# Editing a minibinder against a Timema von Hippel-Lindau domain protein

A tryptophan, with tyrosines nearby, marks the strand-rich binding site of our target, the von Hippel-Lindau disease tumour suppressor beta domain-containing protein from Timema. Nothing here is measured: structures and binding effects alike are computed predictions.

The target: MAHNTHTPPKICSQNCDQRSYIRFCNTTERSVKVFWVNYEGKYVLYRVLPPCTHFDTDSFVTHPWVFVDAVTQERLVVNQEEVFYPQPMIMRSDNRTYRNCIFITLPLYSLKEIALQVVRNNIVRREGVYRLVHIEDVYRLEIPVVLQKELIAAIHKSAAVLATTET

The starting 70-residue minibinder: MTPRERSRRILANPHLYSRTAVNRARFILELSDPDDENGFIAPVRELPRDENGLTRDERFEAEARGERAR

Predicted structure:
Amino acid sequence: MAHNTHTPPKICSQNCDQRSYIRFCNTTERSVKVFWVNYEGKYVLYRVLPPCTHFDTDSFVTHPWVFVDAVTQERLVVNQEEVFYPQPMIMRSDNRTYRNCIFITLPLYSLKEIALQVVRNNIVRREGVYRLVHIEDVYRLEIPVVLQKELIAAIHKSAAVLATTET
Amino acid sequence: MTPRERSRRILANPHLYSRTAVNRARFILELSDPDDENGFIAPVRELPRDENGLTRDERFEAEARGERAR
């Protein structure tokens, strides 16, 4: 029973049946690698978007797109999903075609996840992984300032605990 | 409140909002079609074409259909 492989289905482009005209907007202060996922499920680097910039592309509905912080390799999101599937092209009554404006954002992390990321970055500094979550990044969260301060306190508390137990 | 109205409110008091919310508000007000009530669409502009009359997307489209693999 039930321990069937839980390998998720491989994401890939499936067809070119419905066009989708897209404007990708990088709302973050990170440089973002924008990947198109081809028919073989391979990530094809389309471009690197500097902070607060956009670019336009003509795509198709079944074509997945993935976004990665160019420095930390952290996955970024559109509408809190890591894989973006384009919507069908928009035509208005003026017979003109319009682009969908798609906003690339940072994922919402739980306080525990952020605390763990900060501790890991402060304890393990050398590696091929460039994922960085600095305490200063807490101020960039879309949460009230009082919660930002509580998160900073939780991160300091977690760092003290891990420093005493990790070897 | 429409997304455009919310965007103006955000930019009037940017210190009350995250950097991402402020940047999104700017994209809506500066780049989207002002006649779009939601601020989420923009007119299509022609993309650059190469010497064969193809855009970069059209070259990738041919690859996506597997024409390169025959």
């Amino acid at each position: 029973m039930a321990h069937n492989t839980h390998t998720p289905p491989k994401i890939c482009s499936q067809n070119c049946d419905q066009r989708s005209y897209i404007r990708f907007c990088n709302t973050t202060e990170r440089s973002v690698k924008v990947f198109w996922v081809n028919y073989e499920g391979k990530y094809v680097l389309y471009r690197v978007l500097p902070p607060c910039t956009h670019f336009d592309t003509d795509s198709f509905v079944t074509h997945p797109w993935v976004f990665v912080d160019a420095v930390t390799q952290e996955r970024l999101v559109v509408n809190q999903e890591e894989v973006f599937y384009p919507q069908p092209m928009i035509m208005r009554s003026d017979n003109r075609t319009y682009r969908n404006c798609i906003f690339i954002t940072l994922p919402l992390y739980s306080l525990k996840e952020i605390a763990l990321q900060v501790v890991r970055n402060n304890i393990v500094r050398r590696e091929g992984v460039y994922r960085l979550v600095h305490i200063e990044d807490v101020y960039r969260l879309e949460i009230p300032v009082v919660l930002q301060k509580e998160l900073i306190a939780a991160i300091h508390k977690s760092a003290a605990v891990l420093a005493t137990t990790e070897t | 409140m429409t997304p455009r109205e919310r965007s103006r409110r955000i930019l009037a008091n940017p210190h009350l909002y995250s950097r991402t919310a402020v940047n999104r508000a700017r994209f809506i007000l500066e780049l989207s079609d002002p006649d779009d009530e939601n601020g989420f669409i923009a007119p299509v502009r022609e993309l650059p074409r190469d010497e064969n009359g193809l855009t970069r997307d059209e070259r990738f489209e041919a690859e996506a259909r597997g024409e390169r693999a025959r």

The binder meets the target mainly through its second helix, a short strand with flanking loops, and its third helix. Each step edits the best design so far.

## Lysine in place of Phe27

If lysine in place of the binder's Phe27 is the only difference, does predicted binding stay the same? No, it decreases.

Phe27, in the second helix, rests against the target's Cys25, Asn26, Thr27, Cys52, Thr53 and Phe103. A charge may be costly in this uncharged patch, though the variant cannot be placed reliably. Phenylalanine stays.

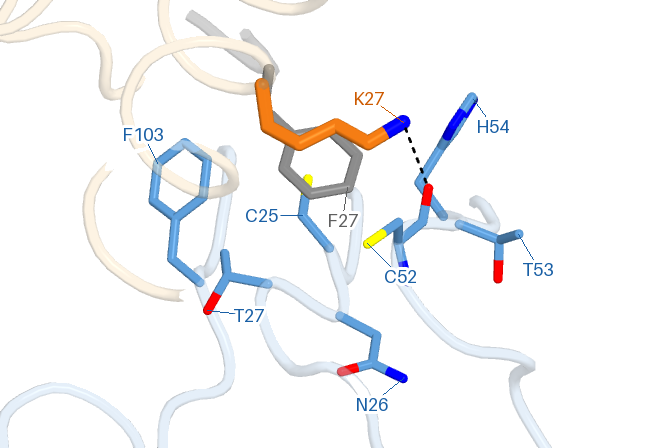
Lysine (new, orange) replaces the binder's Phe27 (old, gray) near the target's Cys25, Cys52 and Phe103 (blue). The close-ups each come from a single predicted structure, whose polar contacts are dashed; a bond that most other predictions lack is treated as absent in the text.

## Aspartate in place of Asn23

Does aspartate in place of the binder's Asn23 raise predicted binding? It doesn't; it lowers it.

From the second helix, Asn23 touches the target's Thr27 and Cys52 and hydrogen-bonds to the Thr27 backbone. Aspartate has a similar shape but lacks the amide's hydrogen-bond donor. That could explain the loss, although the new pose is uncertain. The edit is dropped.

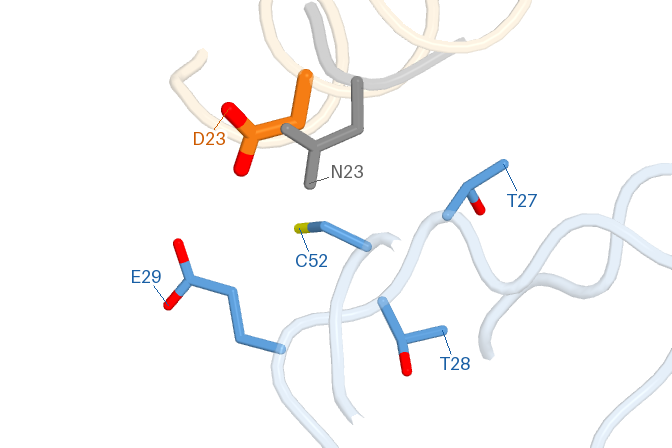
Aspartate replaces Asn23 near the target's Thr27, Glu29 and Cys52, with the variant laid onto the earlier pose.

## Leucine in place of Phe60

Is leucine in place of the binder's Phe60 an upgrade? No, a predicted downgrade.

This third-helix ring lies against the target's Trp36, Val44 and Tyr46. The smaller leucine may grip too little to hold the helix in this design, but there is no dependable pose to check. The starting design stands.

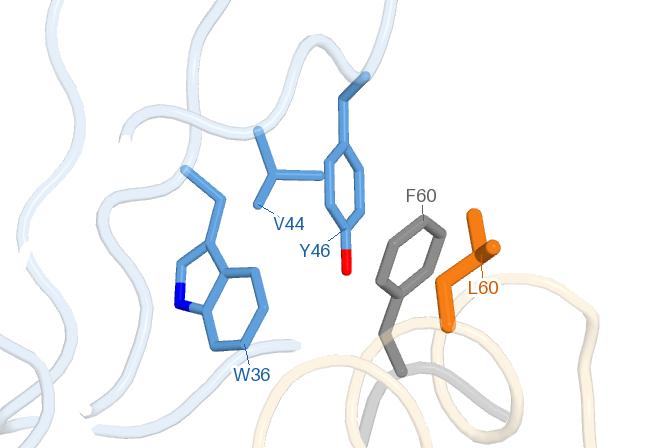
Leucine replaces the binder's Phe60 beside the target's Trp36, Val44 and Tyr46.

## Glutamine in place of Arg19, glutamate in place of Ala42

Tighter or looser binding with glutamine in place of the binder's Arg19 and glutamate in place of its Ala42? Much looser, by prediction.

Arg19, in the second helix, forms a salt bridge with the target's Glu29, while Ala42, in the strand, pairs backbones with the target's Arg99. Glutamine gives up the bridge's positive charge, and glutamate might disturb the pairing. The variant's placement is unreliable, and neither edit can be blamed alone. Both are discarded.

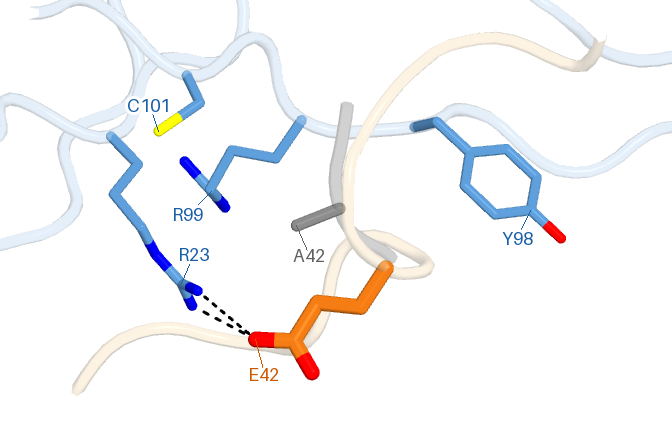
Glutamate replaces Ala42 near the target's Arg23, Tyr98, Arg99 and Cys101.

## Glycine in place of Phe40

With glycine in place of the binder's Phe40 and nothing else changed, does modelled binding stay the same? No, it increases.

This loop position loses its contact with the target's Phe103 but keeps its backbone hydrogen bond to Cys101. Glycine's flexibility may let that bond form with less strain. Elsewhere, the binder's Glu61 leaves the target's Phe60 and hydrogen-bonds to the target's Tyr39. Gly40 is carried forward.

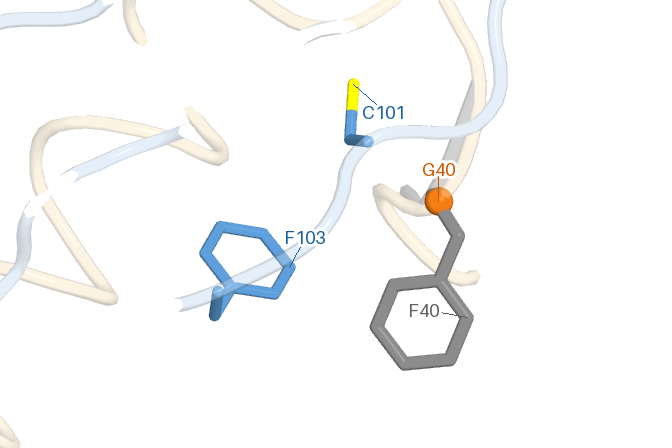
Glycine replaces Phe40 beside the target's Cys101 and Phe103.

## Lysine in place of Arg19, leucine in place of Arg65

Can you say whether lysine in place of the binder's Arg19, with leucine in place of its Arg65, raises predicted binding? It doesn't; it lowers it.

Lysine still meets the target's Glu29. In the third helix, leucine loses Arg65's faint contact with the target's Tyr39, and the binder's loop residue Leu47 parts from the target's Thr57 and Asp58. Either edit could be responsible, and neither is kept.

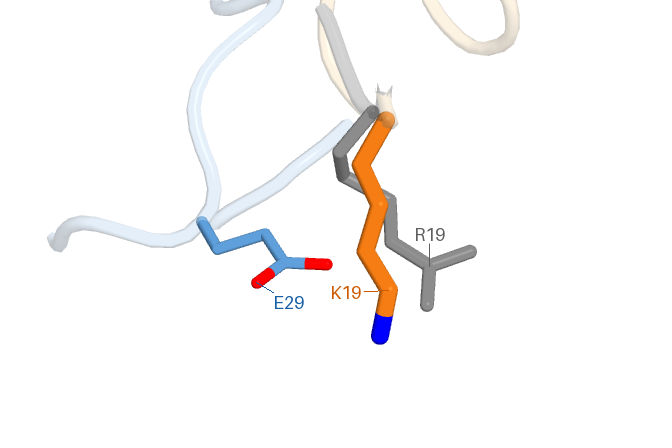
Lysine replaces the binder's Arg19 next to the target's Glu29.

## Leucine in place of Phe60, alongside Gly40

Is leucine in place of the binder's Phe60 an upgrade now that Gly40 is present? No, a large predicted downgrade.

Leucine makes no lasting contact where the ring meets the target's Trp36, Val44 and Tyr46. The binder's Leu47 and Arg56 lose contacts too, suggesting that this region depends on the ring as an anchor. Phenylalanine remains.

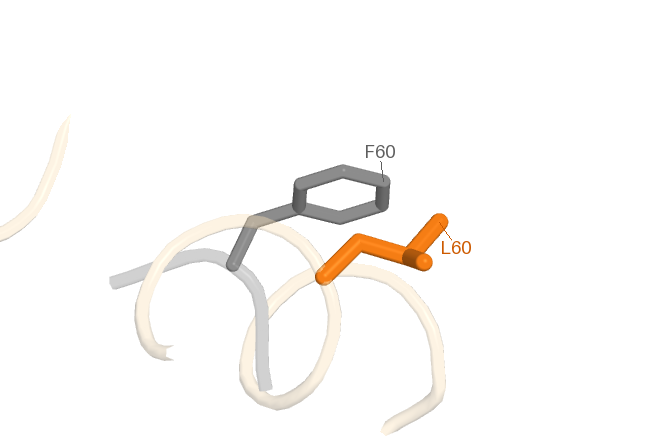
Leucine replaces the binder's Phe60, with the old binder laid onto the new pose and no target residue near enough to draw.

## Lysine in place of Arg45

Tighter or looser with lysine in place of the binder's Arg45? Far looser, in the model.

Arg45, in a loop, hydrogen-bonds through its backbone to the target's Arg99 and lies near the target's similarly charged Arg23. Lysine preserves both backbone and charge, so these contacts do not explain the loss, and the variant has no trustworthy pose. Arginine stays.

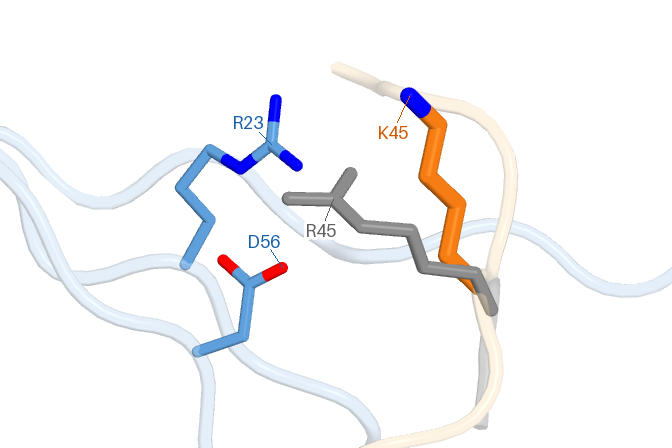
Lysine replaces Arg45 near the target's Arg23 and Asp56.

## Lysine in place of Gly40, serine in place of Val44

If the binder takes lysine in place of Gly40 and serine in place of Val44, does predicted binding hold steady? No, it falls sharply.

Lysine keeps the backbone bond to the target's Cys101. Valine, just past the strand, nestles among the target's Tyr21, Thr97, Tyr98 and Arg99, whereas serine only grazes Thr97 and Tyr98 and loses the backbone bond to Thr97. Lost nonpolar packing is a plausible cause, but the edits are not tested separately. Both are dropped.

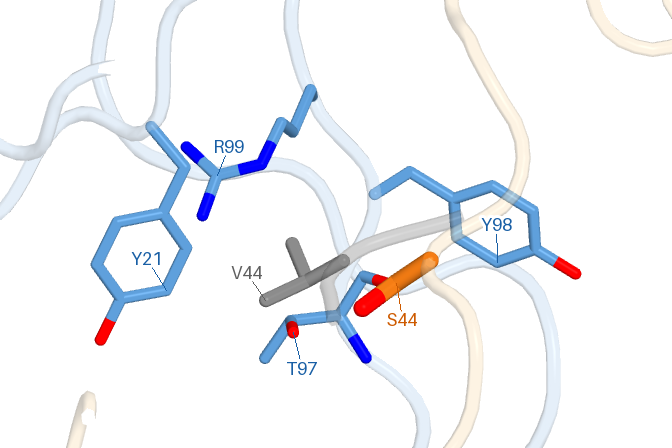
Serine replaces the binder's Val44 by the target's Tyr21, Thr97, Tyr98 and Arg99.

## Tryptophan in place of Phe60, lysine in place of Arg65

Does tryptophan in place of the binder's Phe60, with lysine in place of its Arg65, raise computed binding? It doesn't; it lowers it.

Neither new side chain settles against the target. The binder's Arg70 reaches the target's Tyr46 and His63, but its Arg45 and Leu47 lose contacts. The bulkier ring may displace the helix, though lysine could also contribute. The best design so far is unchanged.

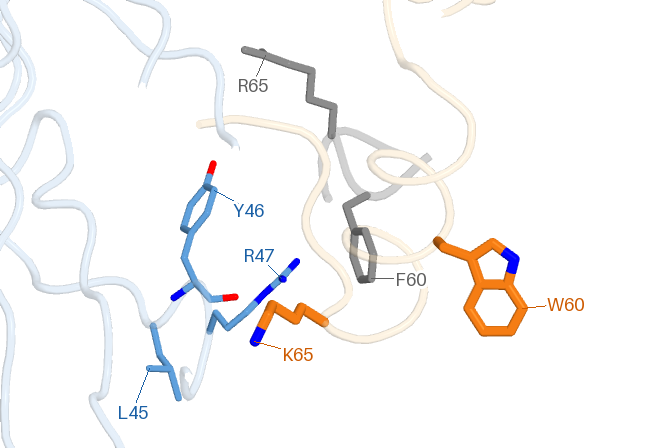
Tryptophan and lysine replace the binder's Phe60 and Arg65, shown with the target's Leu45, Tyr46 and Arg47 and the old binder laid onto the new pose.

## Phenylalanine in place of Asp57

Is phenylalanine in place of the binder's Asp57 an upgrade? Yes, a predicted upgrade.

Aspartate, in the third helix, hydrogen-bonds to the target's Tyr46, Thr57 and Asp58 backbone, but sits near the negative charge of Asp58. Phenylalanine lies against the target's Trp36, Tyr46, Asp58, Ser59, Phe60 and Trp65, with a backbone hydrogen bond to Tyr46. The binder's Thr55 also gains a hydrogen bond to the target's Asp58. Filling an aromatic pocket and easing repulsion probably outweigh the lost bonds. Phe57 is kept.

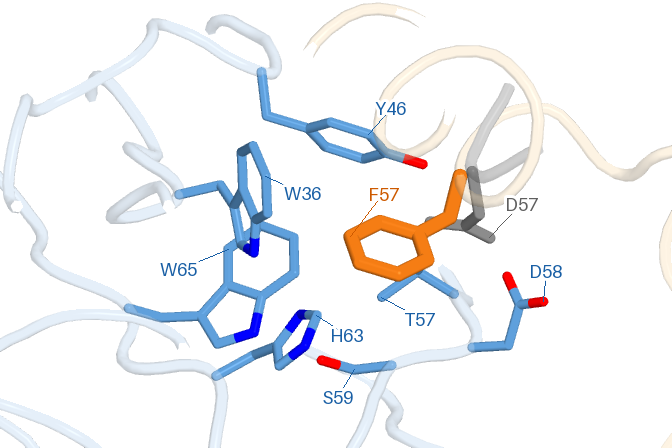
Phenylalanine replaces Asp57 among the target's Trp36, Tyr46, Asp58 and Trp65.

## Leucine in place of Phe60, alongside Phe57

Tighter or looser with leucine in place of Phe60, now that the binder carries Phe57? Neither, really: predicted binding is about the same.

Leucine now holds on to the target's Trp36, Val44 and Tyr46, missing only Leu45. Phe57 may steady the helix enough to tolerate a smaller neighbour, showing how an edit's cost can depend on context. With no gain, Phe60 stays.

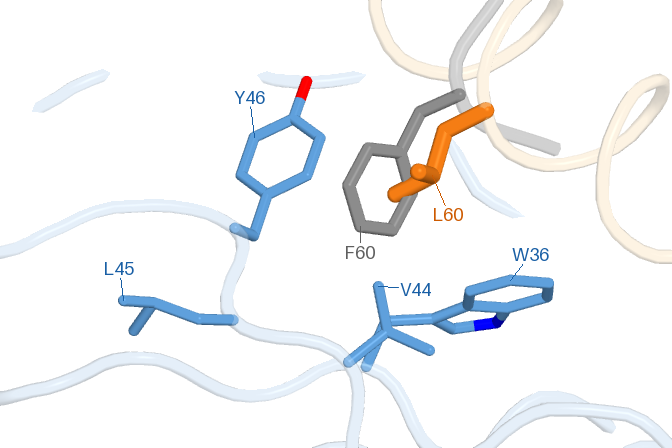
Leucine replaces the binder's Phe60 near the target's Trp36, Val44, Leu45 and Tyr46.

## Phenylalanine in place of Glu61

If phenylalanine in place of the binder's Glu61 is the sole change, is modelled binding the same? No, it decreases.

Glutamate, in the third helix, touches the target's Trp36 and hydrogen-bonds to Tyr39. The ring spreads over the target's Trp36, Tyr46, Phe60, His63 and Trp65, while its backbone bonds to Tyr39. However, the binder's Arg45 and Leu47 lose contacts, so local packing may come at the expense of the overall fit. The edit is set aside.

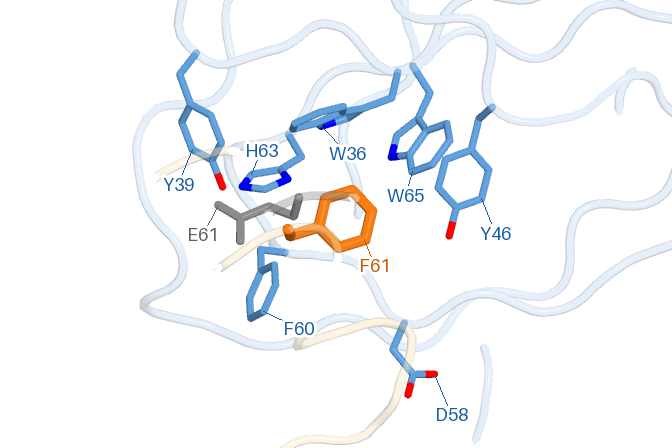
Phenylalanine replaces Glu61 among the target's Trp36, Tyr39, Phe60 and Trp65.

## Tyrosine in place of Phe27

Can you say whether tyrosine in place of the binder's Phe27 raises predicted binding? It doesn't; it lowers it greatly.

Tyrosine keeps most of the ring's contacts and adds hydrogen bonds to the backbones of the target's Asn26, Cys52 and Thr53. The contacts alone do not explain the drop; perhaps stripping water from the hydroxyl costs more than those bonds repay. Tyrosine is not kept.

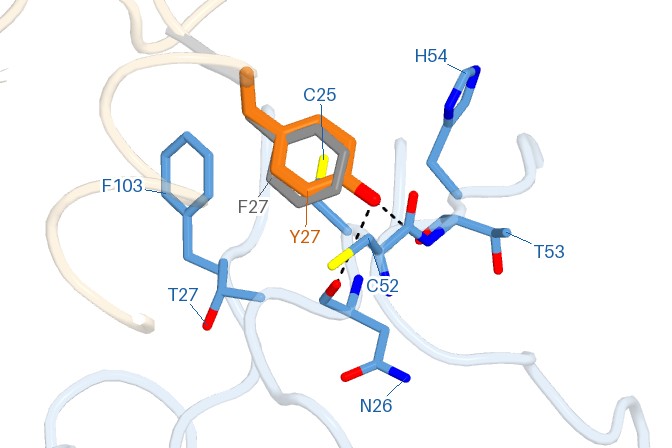
Tyrosine replaces Phe27 beside the target's Asn26, Cys52, Thr53 and Phe103.

## Serine in place of Arg65

Is serine in place of the binder's Arg65 an upgrade? No, a steep predicted downgrade.

In the best design so far, arginine leans on the target's Tyr39, which serine seems too short to reach. The binder's Arg45 also loses its bond to the target's Arg99, and its Leu47 leaves the target's Asp56 and Thr57. Leucine and lysine also miss Tyr39, suggesting a role for arginine's long reach and flat tip. Arg65 remains.

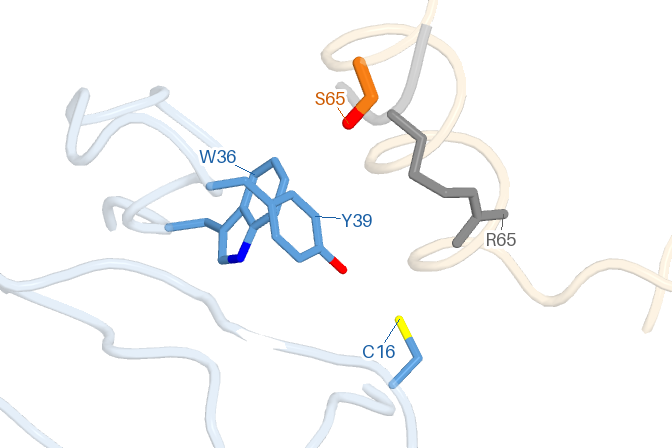
Serine replaces Arg65 near the target's Cys16, Trp36 and Tyr39.

## Methionine in place of Phe27, aspartate in place of Glu61

Tighter or looser with methionine in place of the binder's Phe27 and aspartate in place of its Glu61? Tighter, by prediction.

Methionine still covers the target's Cys25, Asn26, Thr27, Cys52 and Thr53, giving up His54 and Phe103. Aspartate keeps the hydrogen bond to the target's Tyr39 but leaves Trp36, and the binder's Phe57 now reaches the target's His63. A flexible nonpolar chain or a shorter acid may fit more easily, but the credit cannot be divided. Both are carried forward.

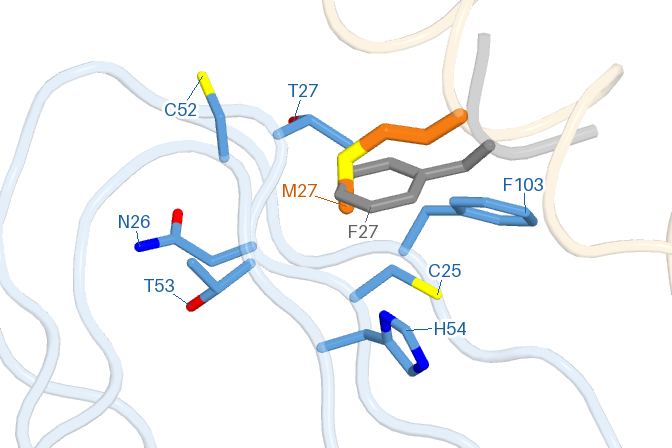
Methionine replaces Phe27 by the target's Cys25, Thr27, Cys52 and Phe103.

## Serine in place of Leu31, tyrosine in place of Phe57

With serine in place of the binder's Leu31 and tyrosine in place of its Phe57, does predicted binding stay the same? No, it drops a long way.

Leu31, in the second helix, touches the target's Cys25 and His54, and Phe57 fills the aromatic pocket. Each edit puts a hydroxyl where a nonpolar side chain sits, so either might do harm; the new pose is too uncertain to tell. Neither is kept.

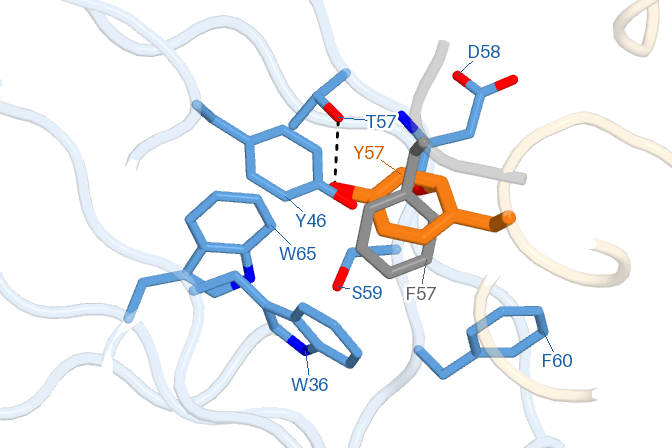
Tyrosine replaces Phe57 among the target's Trp36, Tyr46, Phe60 and Trp65.

## The resulting design and what this target wants

The best design overall carries Met27, Gly40, Phe57 and Asp61. It is predicted to bind far better than the start, with a confidently modelled interface.

Its sequence: MTPRERSRRILANPHLYSRTAVNRARMILELSDPDDENGGIAPVRELPRDENGLTRFERFDAEARGERAR

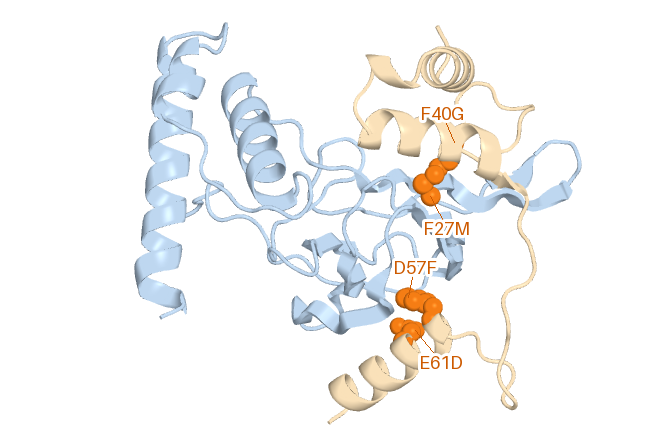
The final complex shows the target in pale blue and the binder in pale orange, with side chains that differ from the start as orange spheres.

On the binder's third helix, the predictions favor phenylalanine at 57, in the pocket lined by the target's Trp36, Tyr46 and Trp65. Phenylalanine also suits binder position 60, where leucine is tolerated only alongside Phe57. An acid at 61 and arginine at 65 engage the target's Tyr39; a ring at 61 or serine at 65 fares worse.

On the second helix, they favor asparagine at 23 and a nonpolar side chain at 27, without charge or hydroxyl. Methionine's advantage there, like the case for the binder's Arg19 and Leu31, rests on paired edits.

Between these helices, they favor backbone pairing with the target's Thr97, Arg99 and Cys101, with the binder carrying glycine at 40, arginine at 45 and probably valine at 44. Across the site, extra hydrogen bonds or local packing do not guarantee better predicted binding, and edits that pull the binder's Arg45 and Leu47 from their partners are best avoided.